# Nanobody variants against a DUF4440 domain-containing protein

Target, a DUF4440 domain-containing protein from leotiomyceta: MNPLLHDTILALEDQTWKALKHSGTALLPFLSHDCIMLFPMGMKVSAKTSPNLEDVMRSEAFIPWKRYRLNDVEVTPLGTEAAIISYRVVATRQHVAEDDDEEQDEFRALISSTWRKDPEAGKWLMVVHQQTPYPNDIDD

Starting nanobody, numbered sequentially: QLQLVESGGGLVQAGGSMRLSCAASRNLGISSMGWHRQAPGKQRELVAKISAYRTSYADSVKGRFTISRDNTKNTVYLQMNSLKVEDTAVYYCAAYVEGLGFRYWGQGTQVTVSS

Computed backbone of the complex, before any changes:
């Protein structure tokens, strides 16, 4: 695999997580117009859905990430102009100050994202994002 | 895009019971629902939360409050028994869309427990 491609795609993916520490709207510049996002519990979001992708990312209901860690990162080239990145994430959201539950709920998921180099813009944009969450082990 | 409508609040004597209901207008990937409360001059606190995998309760309400969900509807309930004056608060329904990181709030319903 081209090490430059691996580092490029990983850096882009990491930038999307950094953007989501600020807001959902900060993610929009990374997304292709035809981006499809597949979220847990059967939630598909695209330009064609209701709510659509822009509505979702601009929503005031969004709670930014507080911290995240990406592990088991693999980048699979699809030629030189597209790639899939897959990884495991552990992340926590920022809590509202009035929420006095001291335990931090961790989000754990297997993630895949597909990046494509846009021939018009000459830059990489995300075209698919999928989250496969798994709960913390509660069998004691 | 998601509305939560609470019902069932009001005035009750200490030792009494009350049931709160909350209906979500849509199911937009809701992973869990719950109840928070805010007493005058205090911060909002989690009371109870229910997901497909588990329920959880604040220590102050364990054994007295029960959260449940109607599997056929986007509705969550809070059964409150053995009510105390310190349970007096505005109770807010919450719904969480974990992957998107959304948290939606209802308008709140007042629960007043009189001695």

Every structure and outcome here reflects a computed view of the interface rather than a laboratory measurement.

## 1. I30L, G101Q, F102Y

In the starting binder, the first parent, Ile30 in CDR1 grazed target Met41. In CDR3, Gly101 shared a backbone hydrogen bond with target Ile63, and Phe102 lay against target Val56, Ser59, Ala61 and Phe62. The edits had no net effect on predicted binding, and the parent stayed.

Gln101 reached target Leu20 and Trp65, Tyr102 traded target Phe62 for Pro51, and the shifted binder lost its hydrogen bonds to target Arg93. Gains and losses may have cancelled.

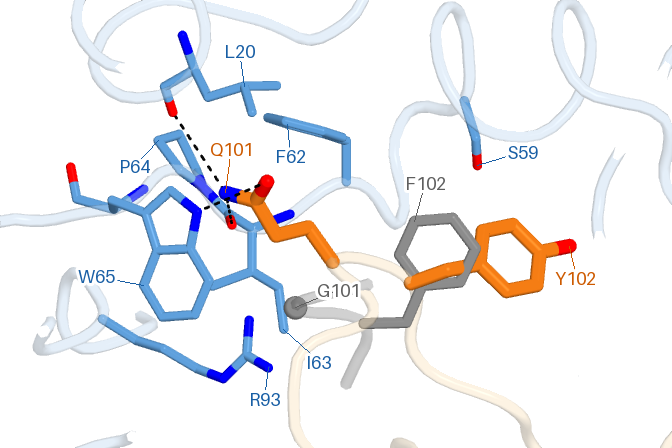
G101Q and F102Y, with old side chains gray, new ones orange, and target residues including Leu20, Ile63 and Trp65 blue. These views use one predicted model apiece and draw its polar contacts as dashes; the text counts only contacts that most of the models share.

## 2. R26G, S31N, G101D

In CDR1, Arg26 and Ser31 brushed target Ser50 and Met41, respectively, while Gly101 bonded to target Ile63. The predicted binding outlook was neutral, so the parent remained.

Asp101 kept that bond and formed a salt bridge with target Arg93, which lost its bonds to the binder's backbone. One polar interaction probably just replaced others.

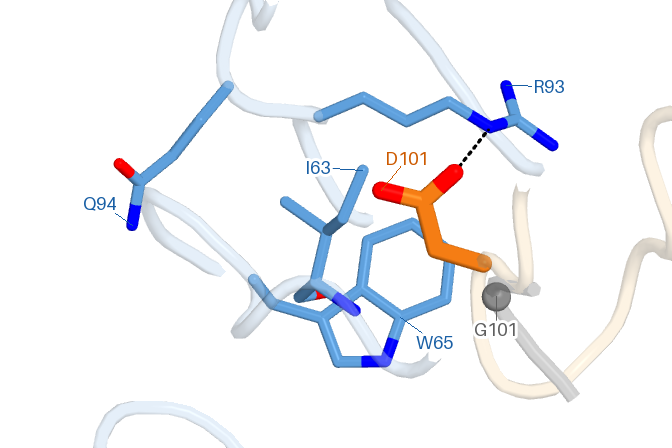
G101D beside target Ile63, Trp65 and Arg93.

## 3. F102L

The binder's Phe102 covered target Val56, Ser59, Ala61 and Phe62. Leucine rendered the binder far more potent in predicted binding, and this variant became the parent.

Leu102 touched only target Ala61 and Phe62, while CDR1 gained packing from Leu28 to target Gly42 and a backbone hydrogen bond from Gly29 to target Met41. The smaller hydrophobic side chain may have let both loops seat better.

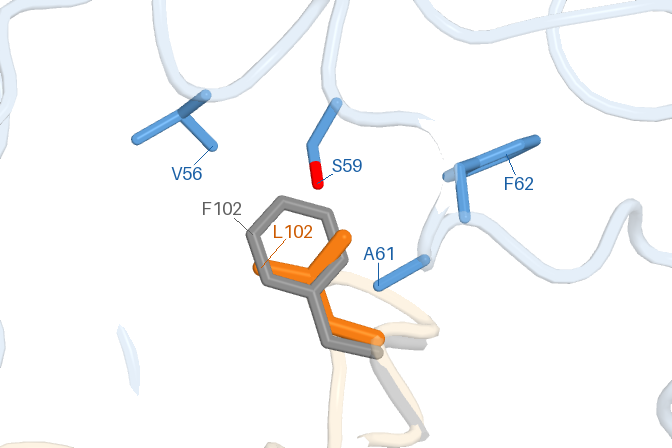
F102L with target Val56, Ser59, Ala61 and Phe62.

## 4. L102V

The parent's Leu102 rested on target Ala61 and Phe62. As modelled, valine appeared to impair binding, and leucine was kept.

Val102 reached only target Ala61, and CDR1 lost its hold on target Met41 through Met43. Valine was probably too short to span the patch.

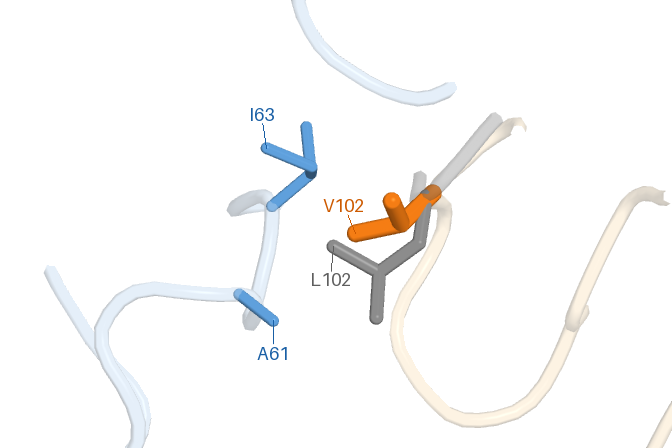
L102V near target Ala61 and Ile63, with the old binder laid onto the new pose.

## 5. S31I, Y53V, L100Y

Binder Ser31 grazed target Met41, Tyr53 in CDR2 touched target Pro135, and Leu100 in CDR3 sat against target Phe39, Met43 and Val56. A large predicted impairment followed, and the edits were dropped.

Tyr100 made broader contacts, including hydrogen bonds to the target backbone, but Val53 lost target Pro135 and Leu28 lost target Met43. A polar ring may have suited the hydrophobic site poorly, though no edit was isolated.

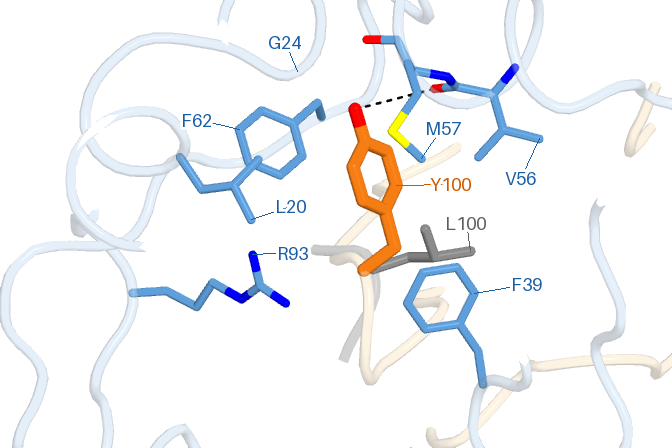
L100Y among target Phe39, Val56, Met57 and Phe62.

## 6. R103L

Arg103 in CDR3 bonded backbone to backbone with target Ala61 and leaned on target Ile63. The computed outlook was neutral, leaving the parent in place.

Leu103 kept both interactions, suggesting that the positive charge was dispensable.

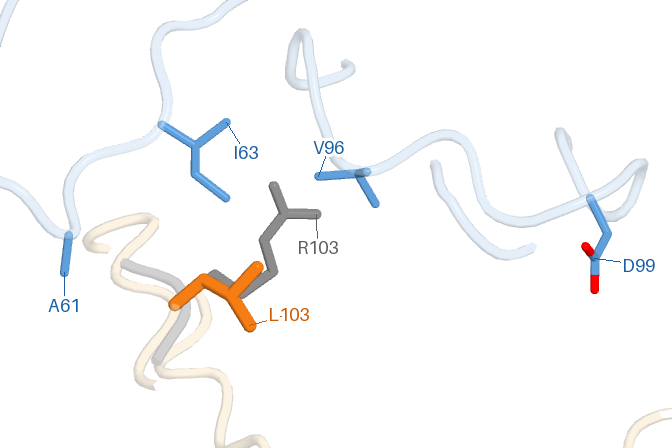
R103L with target Ala61, Ile63, Val96 and Asp99.

## 7. G29F, Y53R, G101D

The binder's Gly29 and Gly101 bonded to the backbone of target Met41 and Ile63, respectively, and Tyr53 met target Pro135. The edits made predicted binding far weaker and were discarded.

No reliable pose emerged. Since Asp101 had been tolerated in variant 2, suspicion fell more on the other edits.

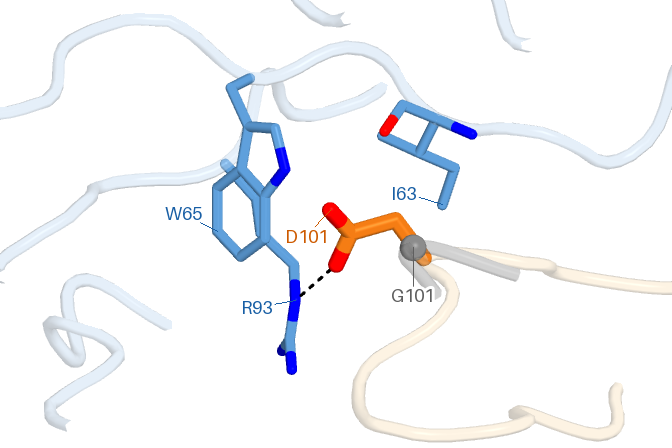
G101D near target Ile63, Trp65 and Arg93.

## 8. R26G, I30V, G99I

Binder Arg26 had no stable partner, Ile30 grazed target Met41, and Gly99 in CDR3 skimmed target residues including Phe39 and Arg93. The modelled edits appeared to impair binding, so the parent stood.

Ile99 only brushed target Phe39, Pro40 and Met41. The binder shifted, Leu28 moved to target Pro51, and Gly29 lost its hydrogen bond, apparently without enough new packing to compensate.

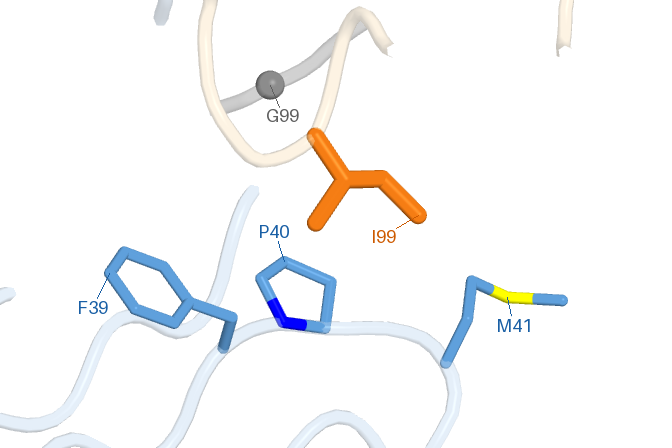
G99I by target Phe39, Pro40 and Met41, with the old binder laid onto the new pose.

## 9. G29W, E98Y, L102F

Binder Gly29 bonded to target Met41, Glu98 in CDR3 touched target Phe107, and Leu102 met target Ala61 and Phe62. The predicted consequence was severe impairment, and nothing carried forward.

The binder could not be placed with confidence. Undoing the favorable F102L edit probably contributed, though the other two aromatics might also have interfered.

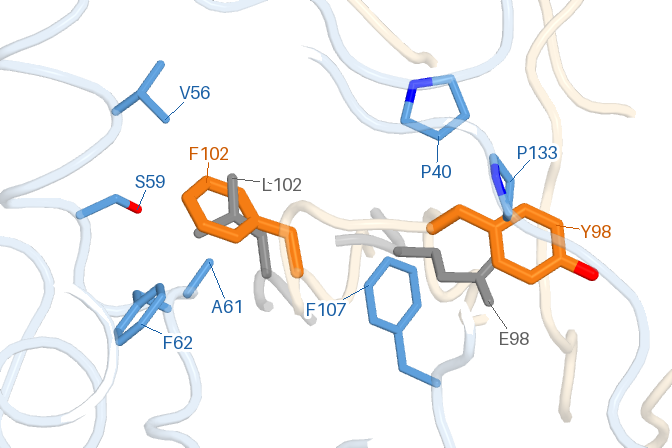
L102F and E98Y with target Ala61, Phe62 and Phe107.

## 10. G29L, Y96D, G99K

Binder Gly29 held target Met41, while in CDR3 Tyr96 had no lasting contact and Gly99 only glancing ones. The predicted outlook was strongly negative, and the parent stayed.

With the pose uncertain, contacts offered no explanation. Losing two flexible glycines while adding charges may have disturbed the loops.

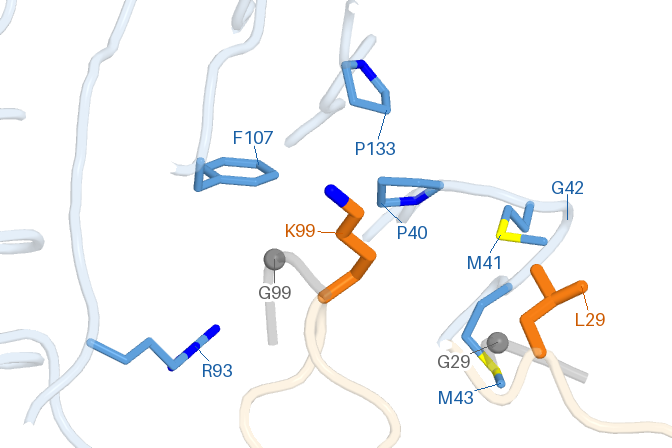
G99K and G29L near target Pro40, Met41 and Met43.

## 11. G29M, Y53I, L100W

Binder Gly29 bonded to target Met41, Tyr53 touched target Pro135, and Leu100 met target Phe39, Met43 and Val56. The edits left the binder much less potent in the prediction and were not kept.

Trp100 spread to target Leu20, Leu27 and Phe62, but Met29 lacked the backbone bond, and Leu28 and Ile53 lost their packing. As in variant 5, a larger ring may have gained contacts at CDR1's expense.

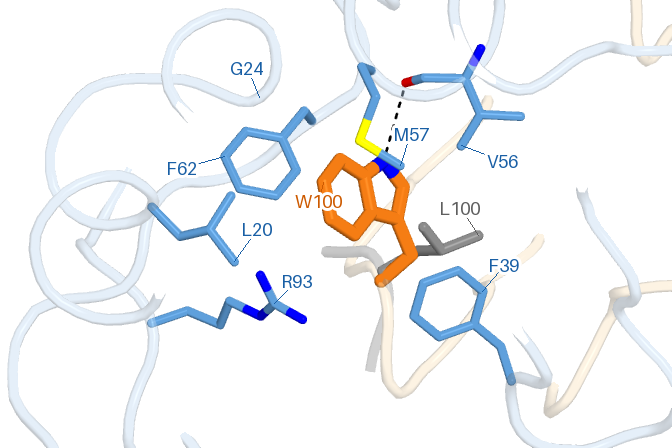
L100W among target Leu20, Phe39, Val56 and Phe62.

## 12. L28R, S31I, G101S

Binder Leu28 lay on target Gly42 and Met43, Ser31 grazed target Met41, and Gly101 bonded to target Ile63. Modelled binding appeared unaffected, and the parent was retained.

Arg28 kept only target Gly42, Ile31 met target Pro40, and Ser101 added a hydrogen bond to target Ile63. Position 101 again seemed to tolerate a side chain when its backbone bond survived.

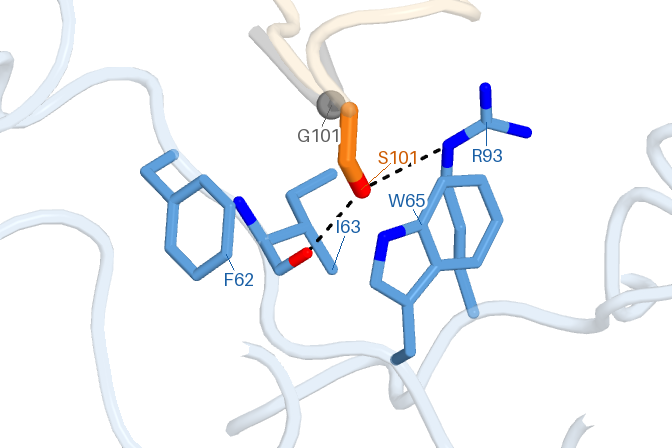
G101S with target Phe62, Ile63, Trp65 and Arg93.

## 13. E98I, G101V, L102H

In CDR3, Glu98 touched target Phe107, Gly101 bonded to target Ile63, and Leu102 covered target Ala61 and Phe62. A large loss of predicted binding followed, so the parent held.

There was no dependable pose. Polar histidine on a hydrophobic patch, or branched valine straining the backbone, could have been responsible.

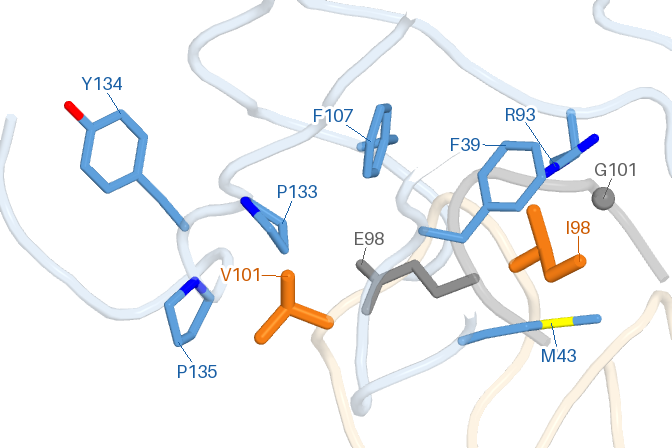
E98I and G101V with target Phe39, Arg93 and Phe107.

## 14. Y53D, G99V, R103L

Binder Tyr53 touched target Pro135, Gly99 made only glancing contacts, and Arg103 engaged target Ala61 and Ile63. The predicted outlook was positive, and this variant became the parent.

Val99 settled on target Pro40, Met41 and Met43, Leu103 added target Val96, and Asp53 had no stable partner. The pose shifted, costing Gly29 its bond but bringing Arg26 to target Ser50 and Leu28 to target Pro51. Valine's hydrophobic packing, firmer than isoleucine's in variant 8, plausibly helped, but was never tested alone.

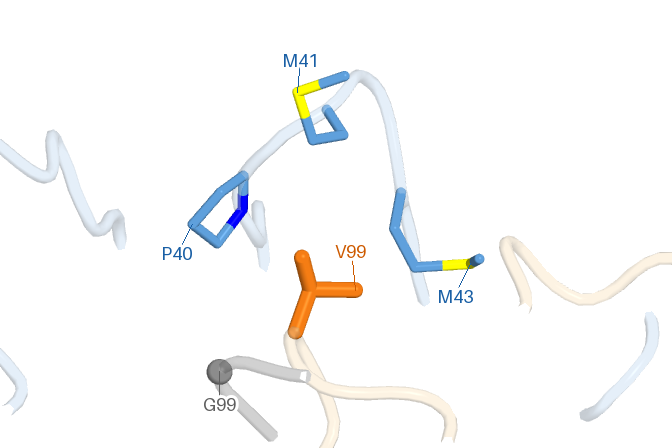
G99V by target Pro40, Met41 and Met43, with the old binder laid onto the new pose.

## 15. R54H, L100M, Y104I

Arg54 in CDR2 had no steady contact, Leu100 lay on target Phe39 and Met43, and Tyr104 in CDR3 touched target Ala61. As modelled, the edits appeared to impair binding greatly and were dropped.

The pose was unresolved. Altering two CDR3 packing residues together may have loosened the loop's grip.

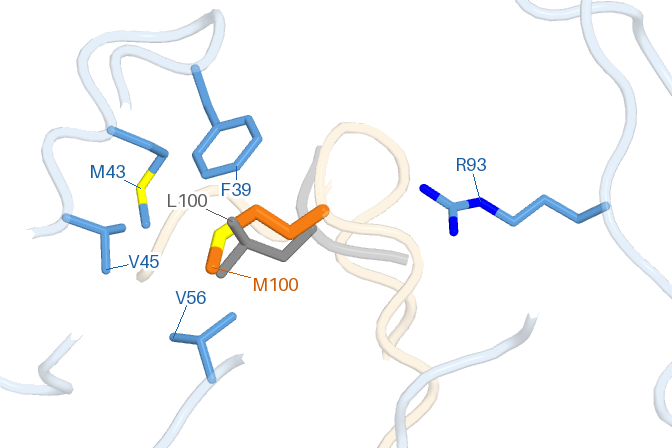
L100M among target Phe39, Met43, Val45 and Val56.

## 16. R26N, R54S, L103Y

Binder Arg26 hydrogen-bonded to target Ser50, Arg54 lacked a partner, and Leu103 engaged target Ala61, Ile63 and Val96. The edits rendered predicted binding stronger, giving a new parent.

Tyr103 preserved leucine's contacts and added a hydrogen bond to target Asp100, while Asn26 and Ser54 made no lasting contact. Tyrosine's combination of ring and hydroxyl offered a likely explanation, though removing the arginines might also have mattered.

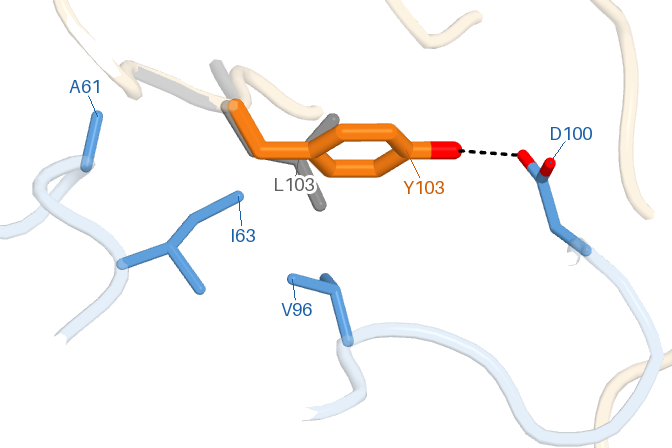
L103Y with target Ala61, Ile63, Val96 and Asp100.

## 17. L100F, G101E, Y104T

Binder Leu100 sat against target Phe39, Met43 and Val56, Gly101 bonded to target Ile63, and Tyr104 touched target Ala61. Predicted binding fell sharply, and the parent stayed.

No trustworthy pose remained. The result echoed other replacements of Leu100, although losing Tyr104's ring or adding glutamate could have contributed.

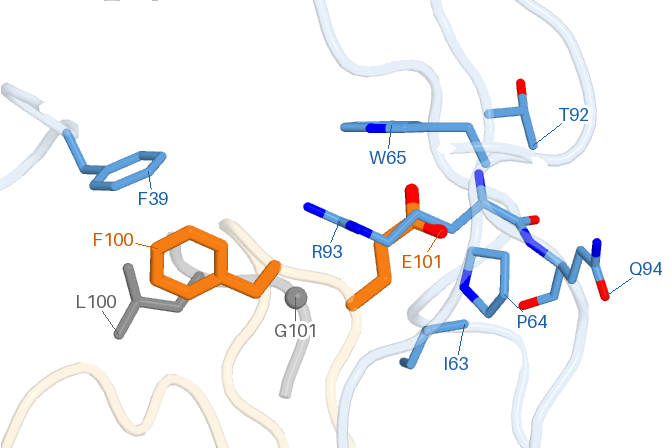
L100F and G101E near target Phe39, Ile63 and Arg93, with the variant laid onto the earlier design's pose.

## What the target wants

Variant 16 was best overall, far above the start in predicted binding and with a confidently modelled interface. It carried R26N, Y53D, R54S, G99V, F102L and R103Y.

Final sequence: QLQLVESGGGLVQAGGSMRLSCAASNNLGISSMGWHRQAPGKQRELVAKISADSTSYADSVKGRFTISRDNTKNTVYLQMNSLKVEDTAVYYCAAYVEVLGLYYWGQGTQVTVSS

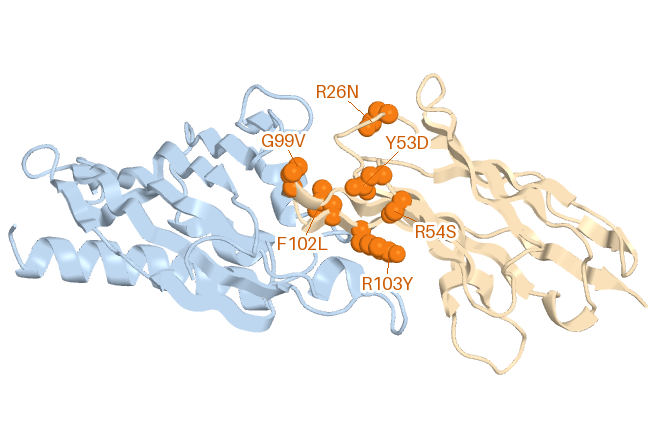
The final complex, with the target pale blue, the binder pale orange and side chains that differ from the start as orange spheres.

The predictions favored a largely hydrophobic CDR3, held by backbone bonds from binder positions 101 and 103 to target Ile63 and Ala61. The clearest preference was leucine at 102, over phenylalanine or valine, against target Ala61 and Phe62. Combined edits also supported Val99 on target Pro40, Met41 and Met43, Leu100 on target Phe39, Met43 and Val56, Tyr103 reaching target Asp100, and Tyr104 on target Ala61. Outside CDR3, binder Lys49 formed salt bridges with target Asp100 and Glu102.

The predictions argued against replacing binder Leu100 or putting bulk at Gly29, though those edits always came with others. They favored moderately sized side chains at 99, 100 and 102, where a longer list of contacts was no guarantee of a better fit.